The surface this binder covered on its target, a ParB/Sulfiredoxin domain-containing protein from Eubacteriales, ran from the face of a helix, past the neighbouring strands, to a loop carrying a tyrosine. The binder, a 63-residue helical miniprotein, laid its first helix against the target's helix and met the tyrosine with a loop and its second and fourth helices. Every structure and outcome here came from computation, so these are presumably reasonable estimates, with nothing measured.

Target sequence: MNYGTLTLARQYNDAGQIKEWLQLFLRNDGKNIALAEGLLLEEREYLGLMKLKLSLLKDVKQGTPEYLTDQNSIDYFWYVVENMKNNRCSWDMPPLIVQFANGIFYVNDGRHRLEMLRQVNADETDAVVWTTGDEDKQKFYTLIHERRLL

Starting binder, the initial lead: MSRERRILRILFILQQNGIDGDDLRDLAARHPGAEDALIELAERAESGEALAEAVWRRFFRRR

Modelled complex:
């Protein structure tokens, strides 16, 4: 089953079940069992599906990640990004999976989607945001409120 | 804990420290012995950040 759509993520989110969607996505078409299992190692705060300004993700390096060093991997990265750009209008693109920890945003899943969004000059994107512990949850909302980004 | 679960925990820590899951998915296919190396690096690393730096240098840095 294809769980990796914004439509389905939104349906689960509206039903109060974004944690369930995230597990189904990561274990199936998201193909990220390590993240799925890691989320279950302790209690997490699942803040839900929301729109994030891309400016919040500015510290995620633009272009190819520095850890992709061989030309075939670099070429494949851009091939994937280009395909996403070419198909974006018909694509029910799944939200990015974003962790907030100690004032820093991490993209756990969606690096190619983020790069595609940057290249088409998107201002914001849909994301599922999670934190560990109430302290980081409160820091997230304080930051967003002060920055007027929600 | 089993070797499989140990590997999954290491991969999770790496994703918390800036290495995208897509890039980790193919690591073993591109680097024979990657799982043994990940375990060795994790045993020496003092933090998740240090582990991510060690993995970056070992598998991803241009030589």
């Amino acid at each position: 089953m294809n769980y990796g759509t914004l439509t389905l993520a939104r349906q689960y989110n509206d039903a109060g079940q974004i944690k369930e969607w995230l597990q189904l996505f990561l274990r199936n078409d998201g193909k990220n069992i390590a993240l799925a299992e890691g989320l279950l190692l302790e209690e997490r705060e699942y803040l839900g599906l929301m729109k994030l300004k891309l400016s919040l993700l500015k510290d995620v390096k633009q272009g190819t990640p520095e850890y992709l060093t061989d030309q075939n991997s670099i070429d494949y990265f851009w091939y994937v990004v280009e395909n996403m750009k070419n198909n974006r209008c018909s694509w029910d693109m799944p939200p990015l999976i974003v962790q907030f920890a100690n004032g820093i945003f991490y993209v756990n899943d969606g690096r190619h989607r983020l790069e595609m969004l940057r290249q088409v000059n998107a201002d914001e994107t849909d994301a599922v945001v999670w934190t560990t512990g109430d302290e980081d949850k409160q820091k997230f909302y304080t930051l967003i409120h002060e920055r007027r980004l929600l | 804990m089993s070797r499989e679960r140990r590997i999954l925990r290491i991969l999770f820590i790496l994703q918390q420290n800036g290495i995208d899951g897509d890039d980790l998915r193919d690591l073993a296919a591109r680097h024979p012995g990657a799982e043994d190396a990940l375990i060795e690096l994790a045993e020496r690393a003092e933090s998740g950040e240090a582990l991510a730096e060690a993995v970056w240098r070992r598998f991803f840095r241009r030589r």

The first design carried G21N, in the binder's second helix, where Gly21 only grazed the target's Asn32 and Asn108. With G21N, the binder was predicted to grip the target far better, and this became the current lead. Asn21 rested against Asn32, hydrogen-bonded to the backbone of Lys31 and paired its own backbone with that of Asn108. Nearby, the binder's Asp22 gained a hydrogen bond to the backbone of the target's His112. A side chain probably filled space that glycine had left empty.

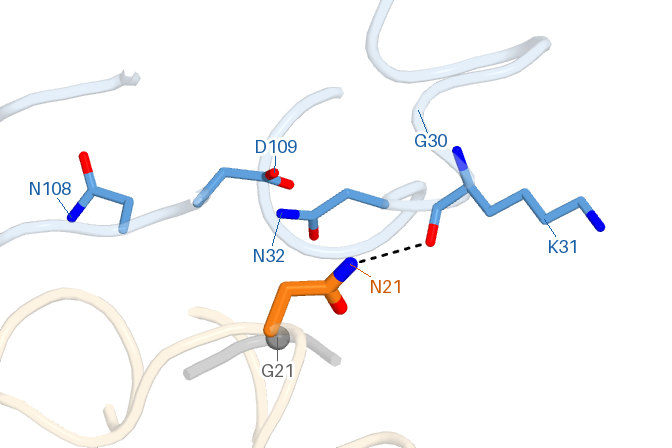
G21N, with the old side chain in gray, the new one in orange and the target's Gly30, Lys31, Asn32, Asn108 and Asp109 in blue. Here and below, any dashes link polar atoms that lie close in one sampled model; only those that persist from model to model count as bonds in the text.

Leu11, in the binder's first helix, lay against the target's Ala34. As for L11I, the binder ended up with far weaker predicted binding. Ile11 still reached Ala34, but distant contacts disappeared, including the binder's Trp56 with the target's Gln62 and Phe60 with Leu68. Isoleucine branches close to the backbone and may have sat less comfortably in the helix, though the local contacts did not explain the loss.

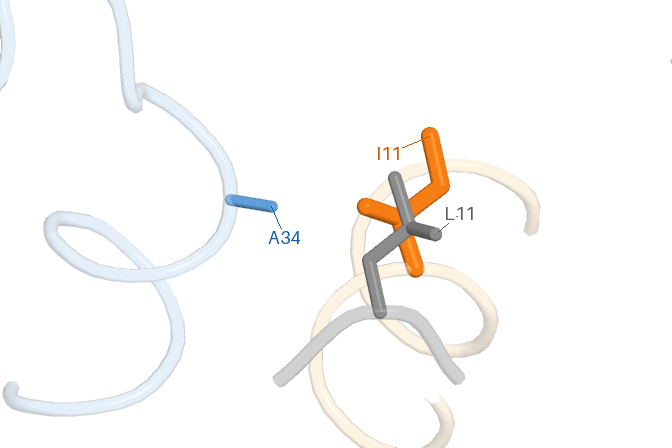
L11I beside the target's Ala34.

F12S changed the next binder residue, whose ring covered the target's Leu35, Gly38, Leu41 and Trp130. My read of the prediction was a large loss in affinity. Ser12 made no lasting contact, the binder shifted, and its residues 20 to 22 lost hydrogen bonds to the target's backbone. Glycine leaves a hollow on a helix face, and the ring had probably been filling the one at Gly38.

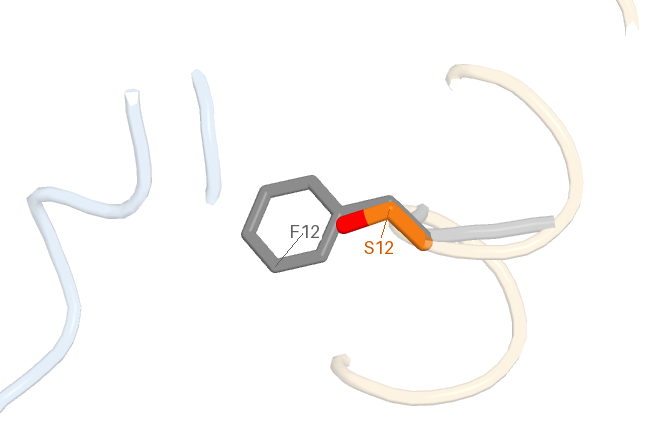
F12S, with the old binder laid onto the new pose and no target residue near enough to draw.

One helical turn along, Q16M replaced a glutamine that only brushed the target's Gln99, Tyr106 and Trp130. Grafting it onto the current lead improved the modelled grip, and it was carried forward with G21N. Met16 settled against Trp130 as the binder shifted. The binder's Phe12 left that tryptophan, and Gln15 and Asp20 lost contacts with the target's Asn108. Methionine's flexible, nonpolar chain likely suited the indole ring well enough to outweigh those losses.

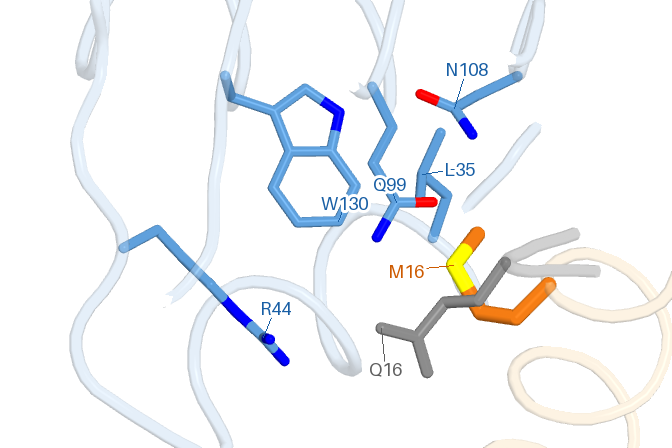
Q16M with the target's Leu35, Arg44, Gln99, Asn108 and Trp130.

Q15L altered the neighbouring binder residue, a glutamine hydrogen-bonded to the target's Asn32. With this mutation, the computed grip was far worse. Leu15 found the target's Leu35, but the hydrogen bond was gone, and the binder's Leu8 traded Ala34 for Glu37. The new hydrophobic contact apparently could not make up for taking a polar partner away from Asn32.

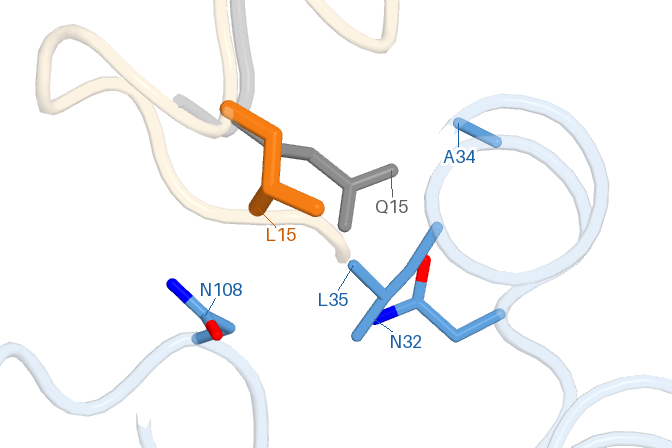
Q15L with the target's Asn32, Ala34, Leu35 and Asn108.

In the current lead, the binder's Phe12 rested on the target's Leu35, Gly38 and Leu41, and F12T put a threonine there. The design was expected to bind far worse. It could not be placed reliably on the target, so there were no new contacts to interpret. Threonine was presumably too short to span the patch.

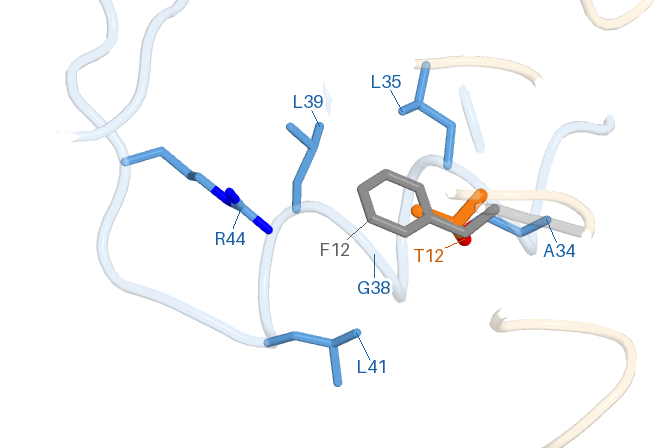
F12T with the target's Ala34, Leu35, Gly38, Leu39, Leu41 and Arg44.

F12N exchanged the same ring, over the same target residues, for an amide. The calculation pointed to a large drop in affinity, and the binder's placement was again uncertain. Asparagine is flat at its tip, but it is small and polar, and probably made a poor cover for the leucines.

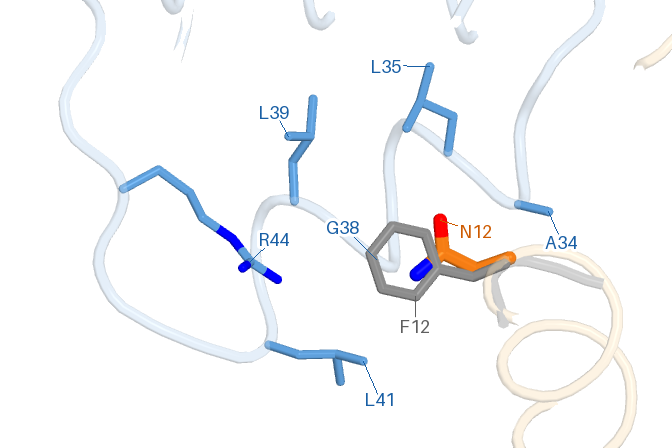
F12N laid onto the earlier design's pose, with the target's Ala34, Leu35, Gly38, Leu39, Leu41 and Arg44.

Earlier in the binder's first helix, Leu8 sat against the target's Ile33 and Ala34. Adding L8F to the current lead greatly loosened its predicted grip. Phe8 kept those partners and also reached Glu37, but the binder's Met16 came away from the target's Trp130. The bulkier ring may have levered the helix enough to spoil the fit two turns away.

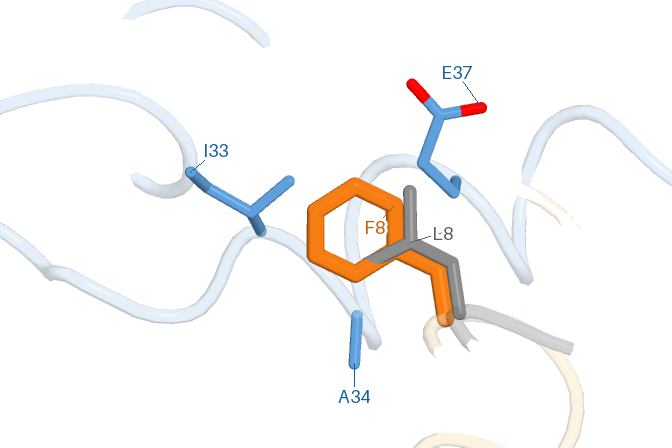
L8F with the target's Ile33, Ala34 and Glu37.

F12L put an aliphatic side chain in place of the binder's ring over Leu35, Gly38 and Leu41 of the target. With leucine there, the modelled hold was far weaker, and no dependable binding arrangement emerged. Hydrophobicity alone thus seemed insufficient, and the site probably needed the reach and broad face of the ring.

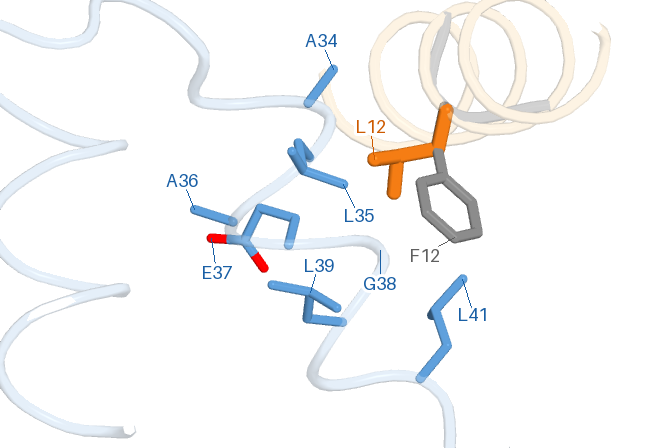
F12L laid onto the earlier design's pose, with the target's helix from Ala34 to Leu39, plus Leu41.

Across the interface, Trp56 in the binder's fourth helix leaned on the target's Tyr67. As for W56L, the binder was predicted to bind better, and the mutation joined G21N and Q16M in the current lead. Leu56 touched the same tyrosine, so the contacts offered no clear explanation. A smaller side chain may have fitted more easily among the binder residues gathered around that ring.

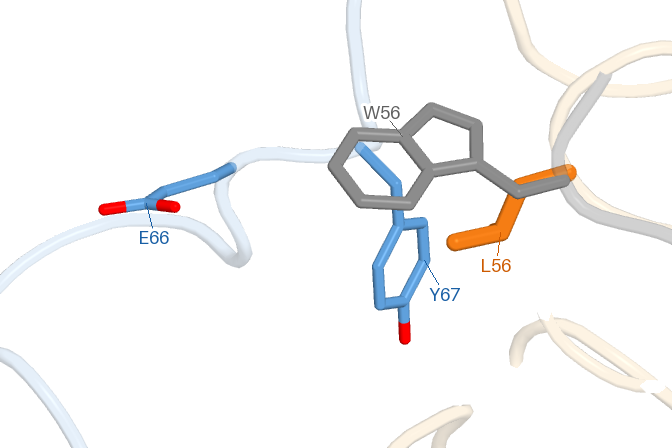
W56L with the target's Glu66 and Tyr67.

F60Y lay a turn further on, where the binder's Phe60 touched the target's Tyr67 and made a backbone hydrogen bond with Thr69. I read the prediction as no real difference in affinity, and the mutation was not kept. Tyr60 preserved both interactions and also met Leu68. The shared ring probably did the work, with the hydroxyl adding little.

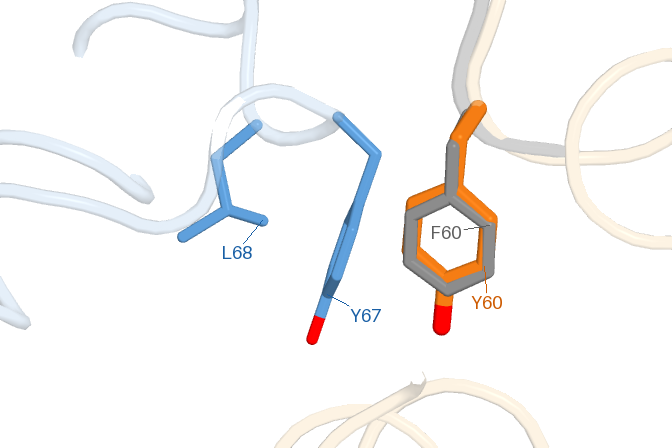
F60Y with the target's Tyr67 and Leu68.

N21M replaced the binder's Asn21, which touched the target's Asn32 and hydrogen-bonded to the backbone of Lys31. Putting it into the current lead left the computed grip about unchanged, so asparagine stayed. Met21 kept the Asn32 contact, while the binder's Arg25 took over hydrogen bonding to the Lys31 backbone. This suggested that filling the space mattered more than having an amide there, although Arg25 may have compensated.

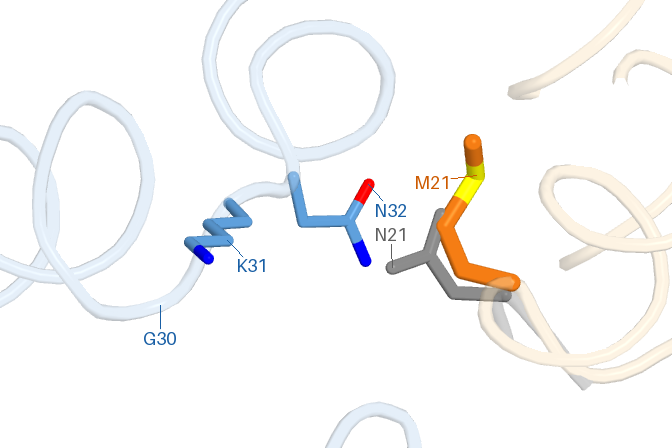
N21M with the target's Gly30, Lys31 and Asn32.

Gly18, in the loop after the binder's first helix, made only glancing contact with the target's Tyr67. With G18F, the binder was expected to hold on far less well. Phe18 scarcely reached the tyrosine either, the binder moved, and its Leu56 lost contact with that ring. Glycine can adopt backbone angles that other residues resist, and this turn may have depended on them.

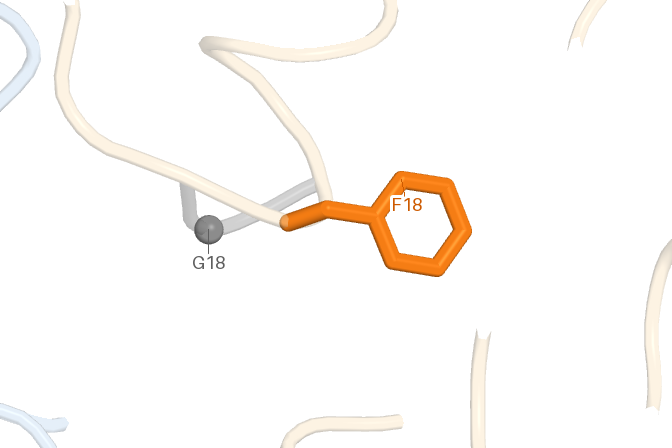
G18F, with no target residue near enough to draw.

Next in that loop, the binder's Ile19 lay against the target's Tyr67. The I19T design ended up with much poorer predicted binding and no trustworthy position on the target. Threonine keeps isoleucine's branching but is shorter and carries a hydroxyl, so it likely removed part of the nonpolar seat for the tyrosine.

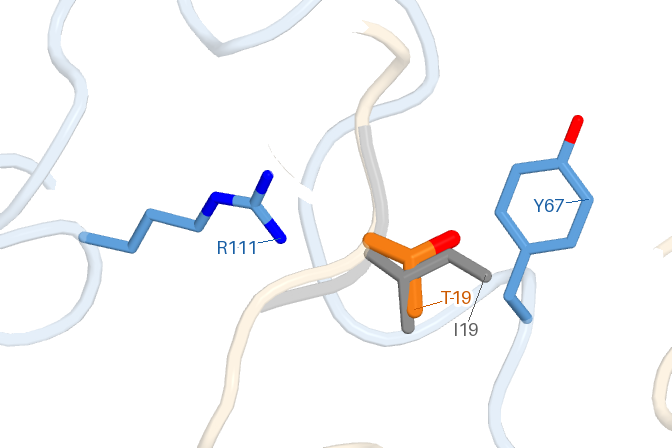
I19T with the target's Tyr67 and Arg111.

D20H changed the following loop residue, an aspartate that touched the target's Arg111 and made a backbone hydrogen bond with Tyr67. Here the prediction indicated a loss in affinity, though a more moderate one. His20 retained both contacts. The likeliest difference was charge, since aspartate complements arginine and a mostly neutral histidine does not.

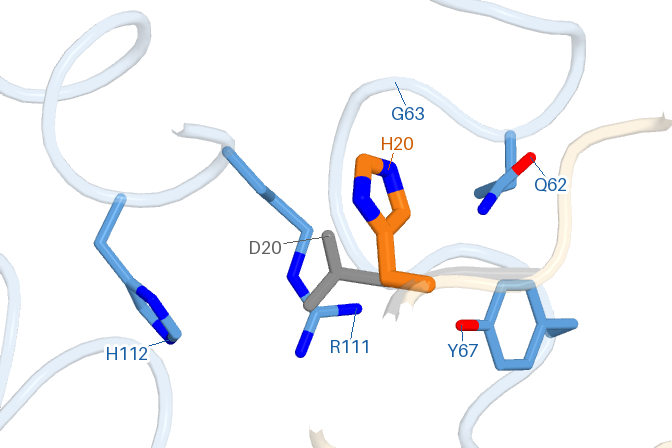
D20H with the target's Gln62, Gly63, Tyr67, Arg111 and His112.

Near the binder's C-terminus, Arg62 just skimmed the target's Thr69. Introducing R62K left the modelled grip essentially as it was, and the current lead stood. Lys62 lay more closely against Thr69, but swapping one long, positive side chain for another at the rim probably mattered little.

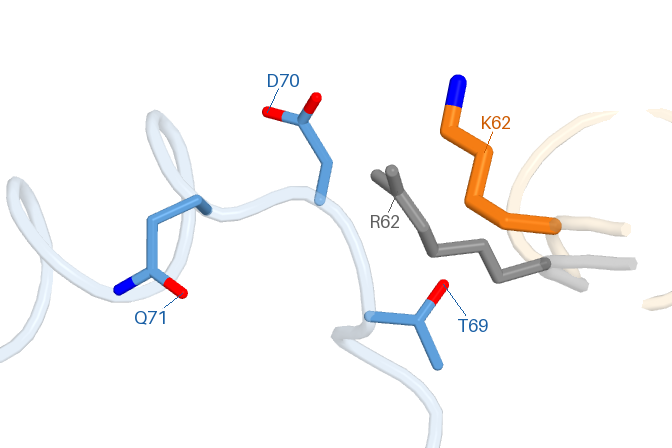
R62K with the target's Thr69, Asp70 and Gln71.

F12Q placed a glutamine where the binder's ring covered the target's Leu35, Gly38 and Leu41. With it, the predicted grip was far worse. Gln12 touched Ala34 and Gly38 but neither leucine, the binder slid, and its Ile19 lost the target's Tyr67. As with the other replacements here, a side chain lacking the broad nonpolar ring seemed unable to anchor the helix.

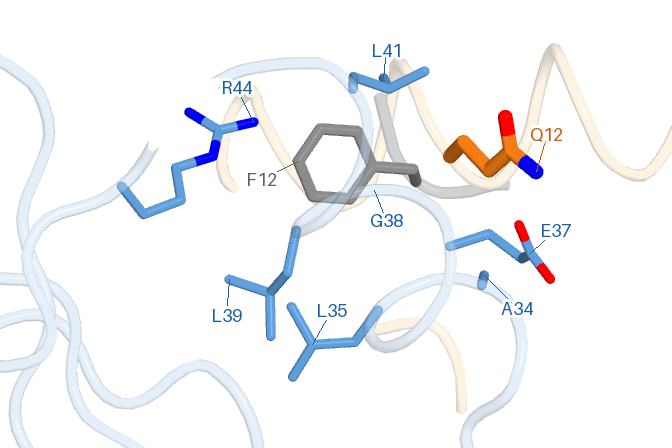
F12Q with the target's Ala34, Leu35, Glu37, Gly38, Leu39, Leu41 and Arg44.

The best design overall was G21N+Q16M+W56L, which had a confidently modelled interface and was predicted to bind far better than the starting binder.

Its sequence: MSRERRILRILFILQMNGIDNDDLRDLAARHPGAEDALIELAERAESGEALAEAVLRRFFRRR

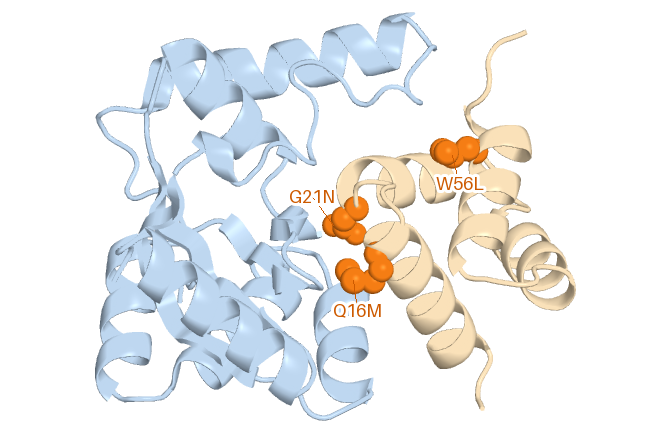
The final complex, with the target in pale blue, the binder in pale orange and the side chains changed by G21N+Q16M+W56L as orange spheres.

Taken together, the predictions favored a binder anchored on two nonpolar patches. On the target's helix, they called for phenylalanine at binder position 12, spanning Leu35, Gly38 and Leu41, flanked by leucines at 8 and 11 against Ala34 and by methionine at 16 against Trp130. Around the target's Tyr67, they favored isoleucine at binder position 19, leucine over tryptophan at 56, and either phenylalanine or tyrosine at 60.

Between those patches, the modelled preferences were for glutamine at binder position 15 to hydrogen-bond with the target's Asn32, aspartate at 20 beside Arg111, and a side chain at 21 to fill the space by Asn32, with asparagine and methionine serving about equally. Position 62 accepted either arginine or lysine. The predictions argued against smaller or polar residues at 12, a ring at 8, isoleucine at 11, bulk in place of the glycine at 18, threonine at 19, and giving up the polar group at 15 or the negative charge at 20.